Interviewer: The target is a phosphoribosyltransferase from the Terrabacteria group.

Target sequence: MDDRMSDKTSLDFTTISQRLKALTLPEVDYVVGIATGGIVPAAMVAHQLDKPLALMRVQHRDEDNTPIYEPPLLSTSPSLPGDALRILLVDDVCVSGGTLQTAKQALGDRHITTLVMKGQGDYVLFPEIAACVNWPWKPPR

Starting minibinder sequence: SKEKTRKYEAELEKLEQRLARIVKKLQEQLEKGLIESERGRKLMKDLMETVKKAAKLIDEFEKFKAEEAKKEAANN

Computed backbone of the complex, before any changes:
Amino acid sequence: MDDRMSDKTSLDFTTISQRLKALTLPEVDYVVGIATGGIVPAAMVAHQLDKPLALMRVQHRDEDNTPIYEPPLLSTSPSLPGDALRILLVDDVCVSGGTLQTAKQALGDRHITTLVMKGQGDYVLFPEIAACVNWPWKPPR
Amino acid sequence: SKEKTRKYEAELEKLEQRLARIVKKLQEQLEKGLIESERGRKLMKDLMETVKKAAKLIDEFEKFKAEEAKKEAANN
């Protein structure tokens, strides 16, 4: 076996969906996904919870993944109804928390629960995975 | 049984590829500030419909696997 050929963990859609169903999440009014990596996970959990979905964009890195903003900046703000008081905020990976913190601040006086696929958050779907992940909704490469 | 598994896996792969294409287009809309445009709303709708189809396919396949296991347990 040549482990050098696969330096990422691959996860399939079924595994991710089953893990999401197994979570006991608090009651929420709206799901907000952080683009781009959070789009599909947020849509999956919004469907499972039967809740509406909005997207937001936070930018803090250039095209070479080098930070260009400190702290990260909100690039696109979601349009939420006034009764969206409890938010599930979803991203794929959170290492330092800067992106989630910027998004939380933009969402204001709402009650924010965070869900990430890996890394750090109130809920972490795959806490056991340290390696990079090949998500099934990302193109090969 | 094995043919059904292969058919489910092929169908799920198609939905995964469709999700990747929708995500790329949504990223473009977000970068342009156009997520609330008619095009952005259509893409959001396509996203949720595709996720719904994938969830339904997964549920159907899990039910199929559970029924196969139940039949096998009943024969013991």

Designer: All structures and outcomes here are computed predictions, untested by experiment.

Interviewer: Assume L30H+V51K is introduced into the binder. Is binding predicted to drop?

Designer: Yes, it's predicted to drop sharply. Binder L30 rests against target L55 and T76, with a backbone hydrogen bond to the latter, while binder V51 meets target A43, M44 and H47. The mutant cannot be placed reliably. Polar groups probably suit these largely nonpolar sites poorly, though either mutation could be responsible. The starting design remains the baseline.

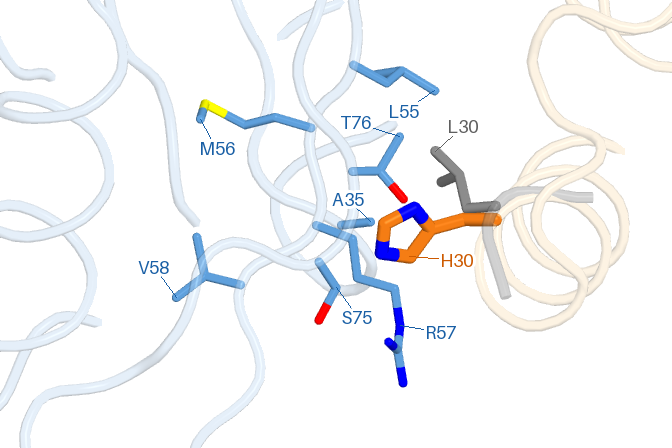
L30H overlaid on the earlier pose near target L55 and T76, with the old side chain gray, the new one orange and target residues blue. Dashes in these pictures mark polar contacts in a single prediction; some don't hold up in repeat predictions, and the text doesn't count them.

Interviewer: Any binding benefit from E36Y+M44F?

Designer: None, it's a large predicted liability. In the binder's loop, E36 only grazes target S79, whereas tyrosine hydrogen bonds to the backbone of target S77 and S79. On helix 2, phenylalanine keeps methionine's contacts with target L53 and L55 and adds A54. These added contacts don't explain the loss.

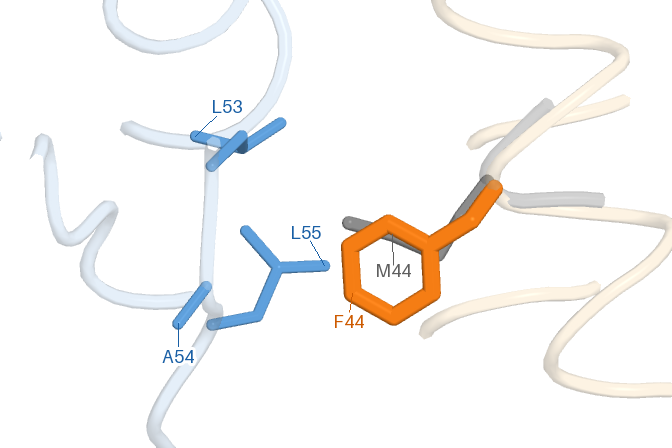
M44F beside target L53, A54 and L55.

Interviewer: How does Q27M alter the way the binder recognises the target?

Designer: Predicted recognition worsens greatly. Q27, on binder helix 1, lies against target T36, and with methionine there is no dependable bound pose. I infer that this spot beside a target loop prefers a polar side chain.

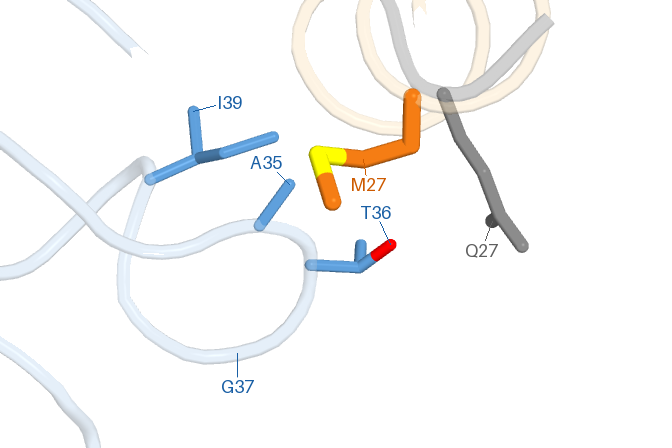
Q27M overlaid on the earlier pose, near target A35, T36, G37 and I39.

Interviewer: After L47K+E62H, does binding go down?

Designer: Yes, predicted binding goes far down. On binder helix 2, L47 touches target I39 and A43, and E62 hydrogen bonds to target Q18. The mutant's placement is uncertain. Burying lysine's charge in a hydrophobic patch is a plausible cause, but the two mutations aren't separated.

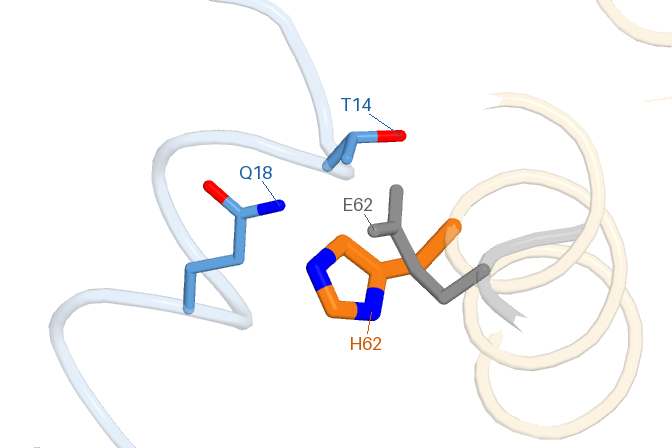
E62H beside target T14 and Q18.

Interviewer: Does M44W give the binder better affinity than the baseline has?

Designer: No, much poorer predicted affinity. Binder M44 lies across L53 and L55 on a target strand, and tryptophan leaves no convincing complex. Both aromatic replacements appear in much poorer designs, suggesting that a slim, flexible chain fits better here.

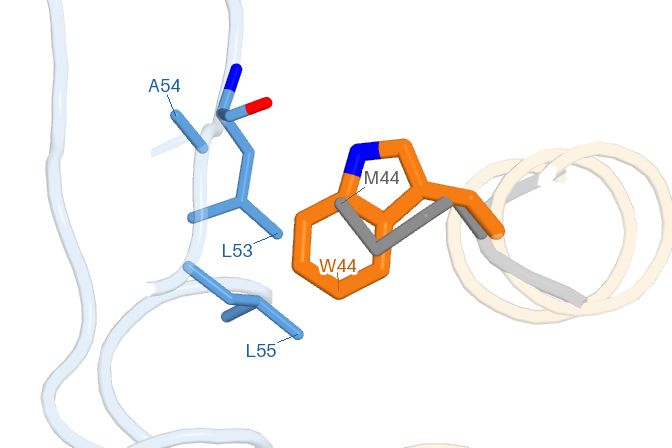
M44W overlaid on the earlier pose, near target L53, A54 and L55.

Interviewer: True or false: L26A+L47F would cost the binder some of its binding.

Designer: False; predicted binding is retained. Shortening binder L26 nearly removes its contact with target I39 and L55. Meanwhile, binder F47 keeps leucine's contacts with target I39 and A43 and also reaches V40 and L53. Growth on one helix may offset shrinkage on the other. Neither mutation is kept.

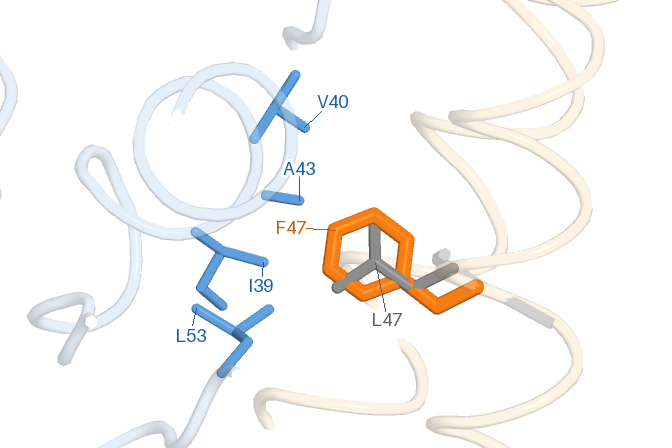
L47F among target I39, V40, A43 and L53.

Interviewer: Suppose I35S is introduced. Is binding predicted to drop?

Designer: Yes, it's predicted to fall steeply. Binder loop residue I35 just brushes target L55 and T76, and serine makes no lasting contact. Elsewhere, binder Y8 gains a hydrogen bond to target T14. That hardly accounts for the loss; perhaps isoleucine helps hold the loop in shape.

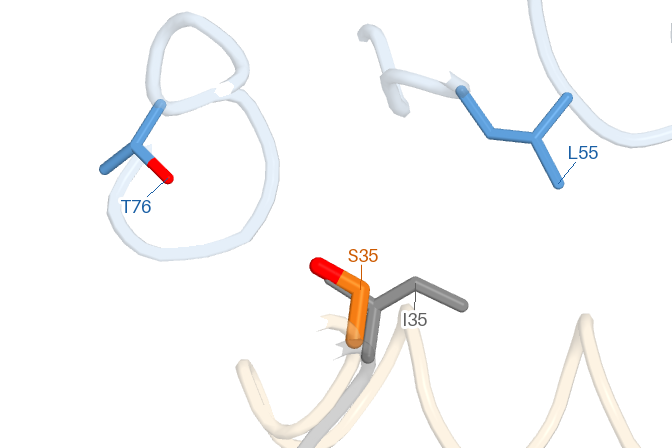
I35S near target L55 and T76.

Interviewer: Does K52R bring any binding benefit?

Designer: None, it's predicted to be a serious liability. Lysine and arginine both lean on target H47 from binder helix 2, and binder L30 gains contact with target M56. The charge is conserved, and the contacts offer no explanation.

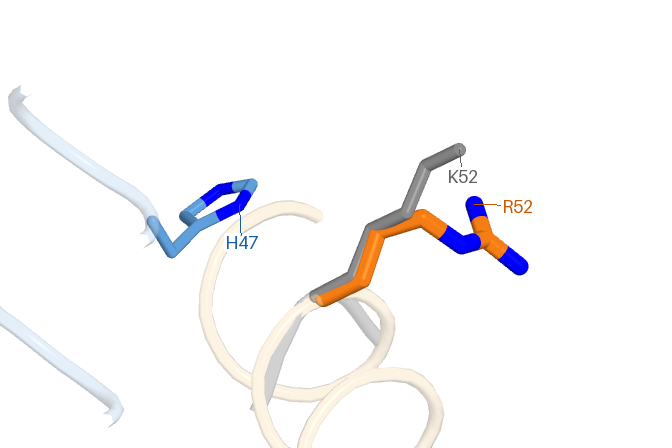
K52R beside target H47.

Interviewer: How does V23E affect recognition of the target?

Designer: Predicted recognition improves. On binder helix 1, V23 touches target I39. Glutamate keeps that contact, extends to target T36 and K138, and forms a salt bridge with that lysine. The site seems to border both nonpolar and charged surface, though this doesn't establish that the bridge causes the gain. V23E joins the baseline.

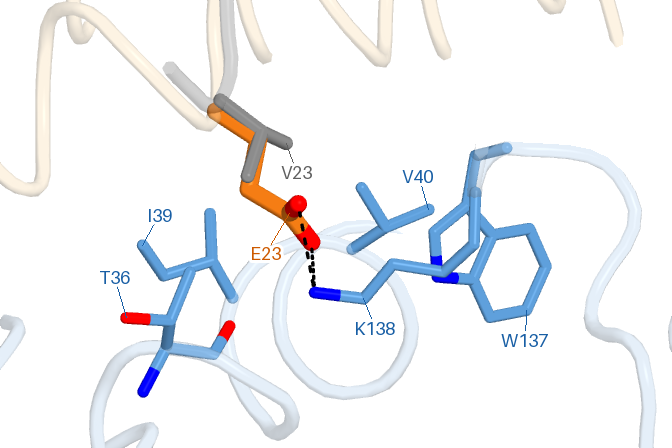
V23E among target T36, I39 and K138.

Interviewer: With E16N added, does binding go down?

Designer: No, it's predicted to stay level. On binder helix 1, asparagine sits against target F13 and P136 just as glutamate does, so the negative charge seems dispensable. The baseline keeps E16.

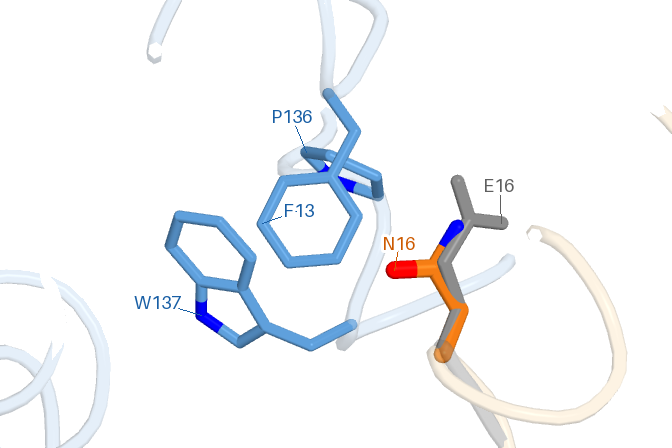
E16N near target F13, P136 and W137.

Interviewer: Does K14R+A55V give better affinity than the baseline?

Designer: No, about equal predicted affinity. Binder position 14 has no stable target contact with either residue. On helix 2, valine firms up alanine's faint contact with target H47. Binder L12 and E62 also gain contacts with target F13 and T14, respectively, without evident benefit. The pair is left out.

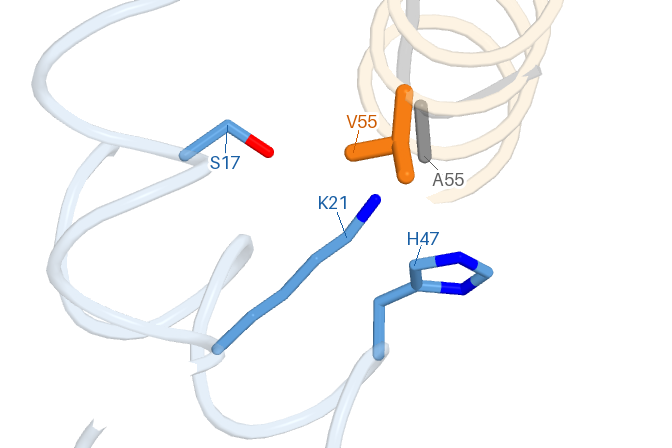
A55V near target S17, K21 and H47.

Interviewer: True or false: A20G+Q27D would cost some binding.

Designer: False; binding is predicted to hold. Binder A20 skims target W137 and P139, and glycine skims only W137. Binder D27 keeps glutamine's hydrogen bond to target T36 and adds a salt bridge to target R57, while binder E36 loses its hydrogen bond to the backbone of target S79. The baseline stays.

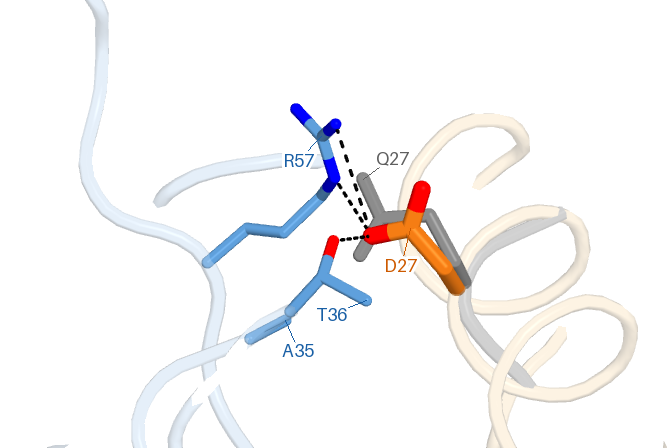
Q27D near target A35, T36 and R57.

Interviewer: Assume Q27D is introduced alone. Is binding predicted to drop?

Designer: No, it's predicted to stay level, and the mutation isn't kept. Aspartate again preserves the hydrogen bond to target T36 and pairs with target R57, so glycine apparently wasn't hiding a gain. An exposed salt bridge often earns little, because both charges already interact well with water.

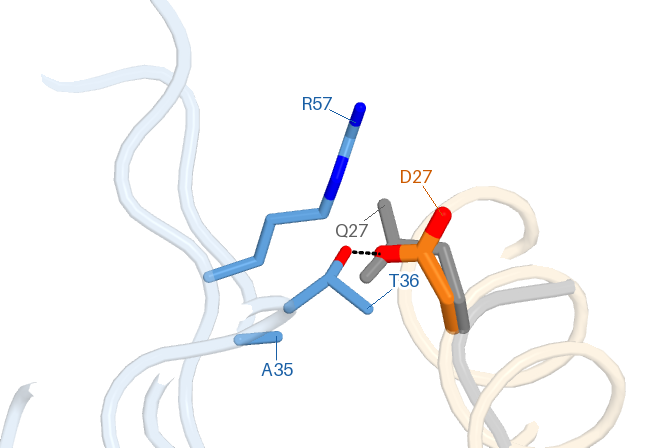
Q27D beside target A35, T36 and R57.

Interviewer: Any binding benefit from L26F?

Designer: None, it's a predicted liability. Phenylalanine touches target I39 and L55 as leucine does, but its helix 1 neighbours suffer. Binder E23 loses target I39, binder Q27 loses its hydrogen bond to target T36, and binder L30 loses target L55. The bulkier ring may prop the helix away from the surface.

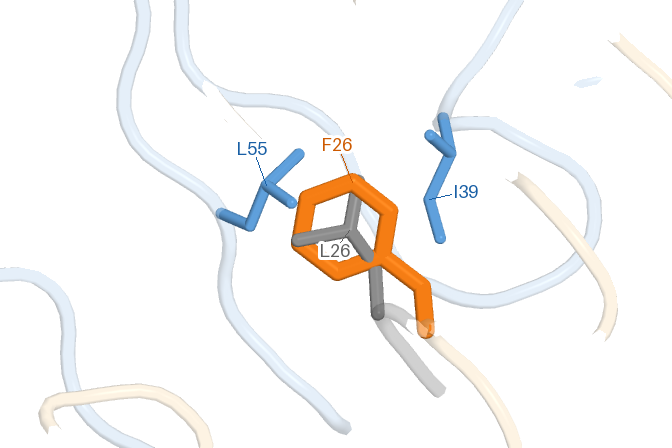
L26F beside target I39 and L55.

Interviewer: How does E23A change recognition?

Designer: Predicted recognition is essentially unchanged. Alanine keeps the contact with target I39 but gives up T36 and the K138 salt bridge. Binder A20 settles against target W137, and binder M48 loses target A46. The bridge therefore looks optional. Glutamate and alanine both favor helices more than valine does, which might explain why either serves. The baseline keeps E23.

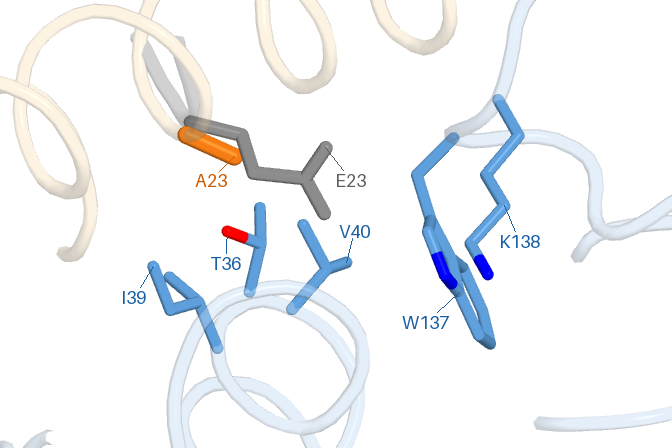
E23A among target T36, I39, W137 and K138.

Interviewer: After L57V, does binding fall?

Designer: No, modelled binding stays level. Neither leucine nor valine at this position on binder helix 2 consistently touches the target, which probably explains the tolerance. The mutation isn't carried forward.

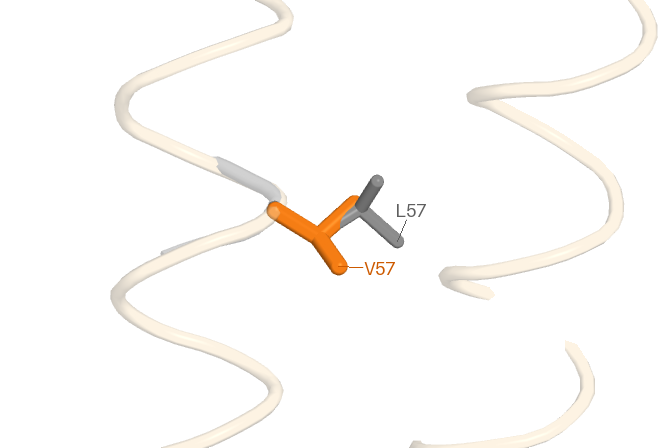
L57V, with no target residue close enough to draw.

Interviewer: Does K7R give better affinity than the baseline has?

Designer: No, expected affinity is about equal. This exchanges one positive side chain for another early in binder helix 1, and neither engages the target steadily. The baseline is unchanged.

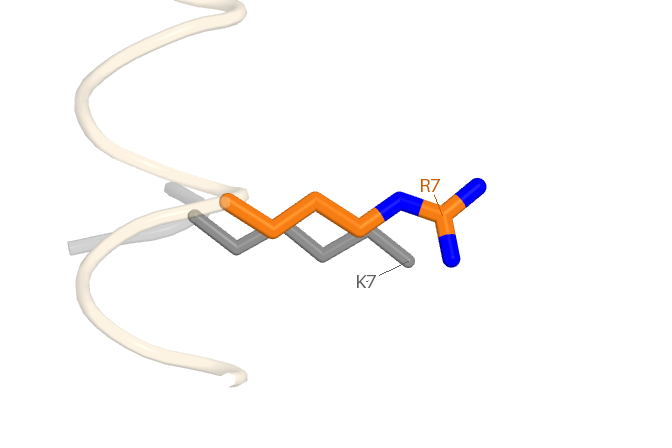
K7R, with no target residue near enough to show.

Interviewer: True or false: E16N+I58A would cost the binder some binding.

Designer: False; it gains predicted binding. Binder N16 keeps target P136 but lets go of F13. On helix 2, A58 retains isoleucine's contacts with target F13 and T14 but loses S17. Binder D59 takes over from E62 in hydrogen bonding to target Q18, and binder E62 now rests on target T14. E16N alone is neutral, which points to I58A or the combination; a smaller side chain may let the helix seat better. Both mutations enter the baseline.

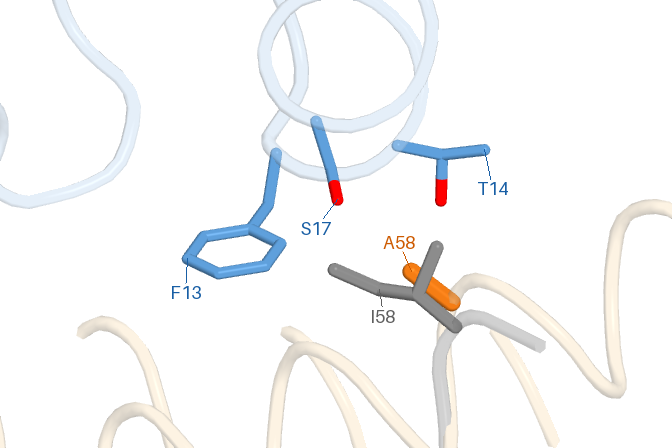
I58A beside target F13, T14 and S17.

Interviewer: Assume L19W+M44I is introduced. Is binding predicted to drop?

Designer: Yes, it's predicted to drop. On binder helix 1, W19 meets target F13 and V40 as leucine does, while binder I44 keeps target L55 but loses L53. Binder L30 and E36 pick up contacts, but binder L47 loses target I39 and binder D59 loses its hydrogen bond to target Q18. Either mutation could be shifting the fit, and neither is kept.

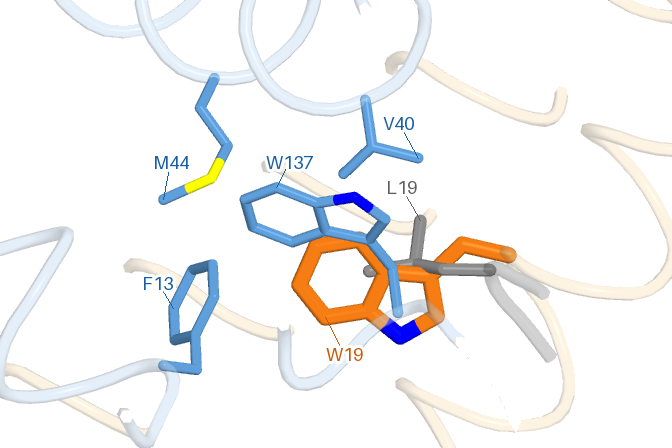
L19W among target F13, V40, M44 and W137.

Interviewer: Which design is best overall?

Designer: The one carrying E16N+V23E+I58A. Its predicted binding is far better than the starting design's, and its interface is modelled with confidence.

Final sequence: SKEKTRKYEAELEKLNQRLARIEKKLQEQLEKGLIESERGRKLMKDLMETVKKAAKLADEFEKFKAEEAKKEAANN

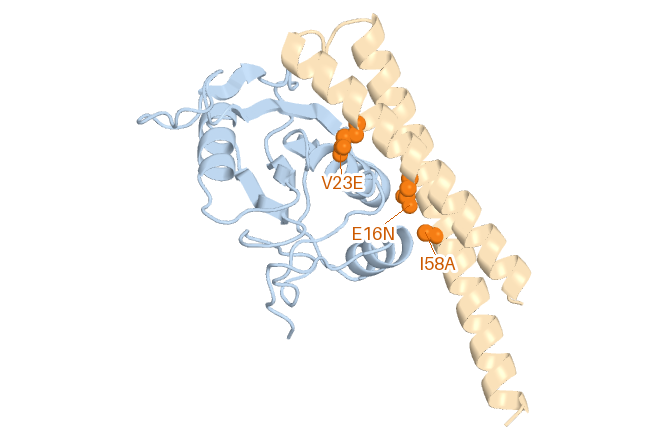
The whole final complex, target pale blue and binder pale orange, with the side chains changed by E16N+V23E+I58A as orange spheres.

Interviewer: What does this target want from a binder?

Designer: The predictions favor two helices presenting a hydrophobic core of moderately sized side chains. Binder L19 covers target F13 and V40. Binder L26, L30 and M44 together cover target I39, L53 and L55, while binder L47, M48 and V51 lie along the target helix bearing I39, A43 and H47.

Around that core, they favor a polar residue, glutamine or aspartate, at binder 27 beside target T36, and glutamate or alanine over valine at binder 23. Alanine at binder 58 does well alongside asparagine at 16, with binder D59 engaging target Q18 and K21. Binder I35 and K52 are worth keeping, although their contacts don't reveal why.

The predictions argue against aromatic rings at binder 26 and 44, methionine at 27 and, on evidence from paired mutations only, polar or charged residues in the core. They appear to favor keeping both helices well seated over simply adding contacts or salt bridges.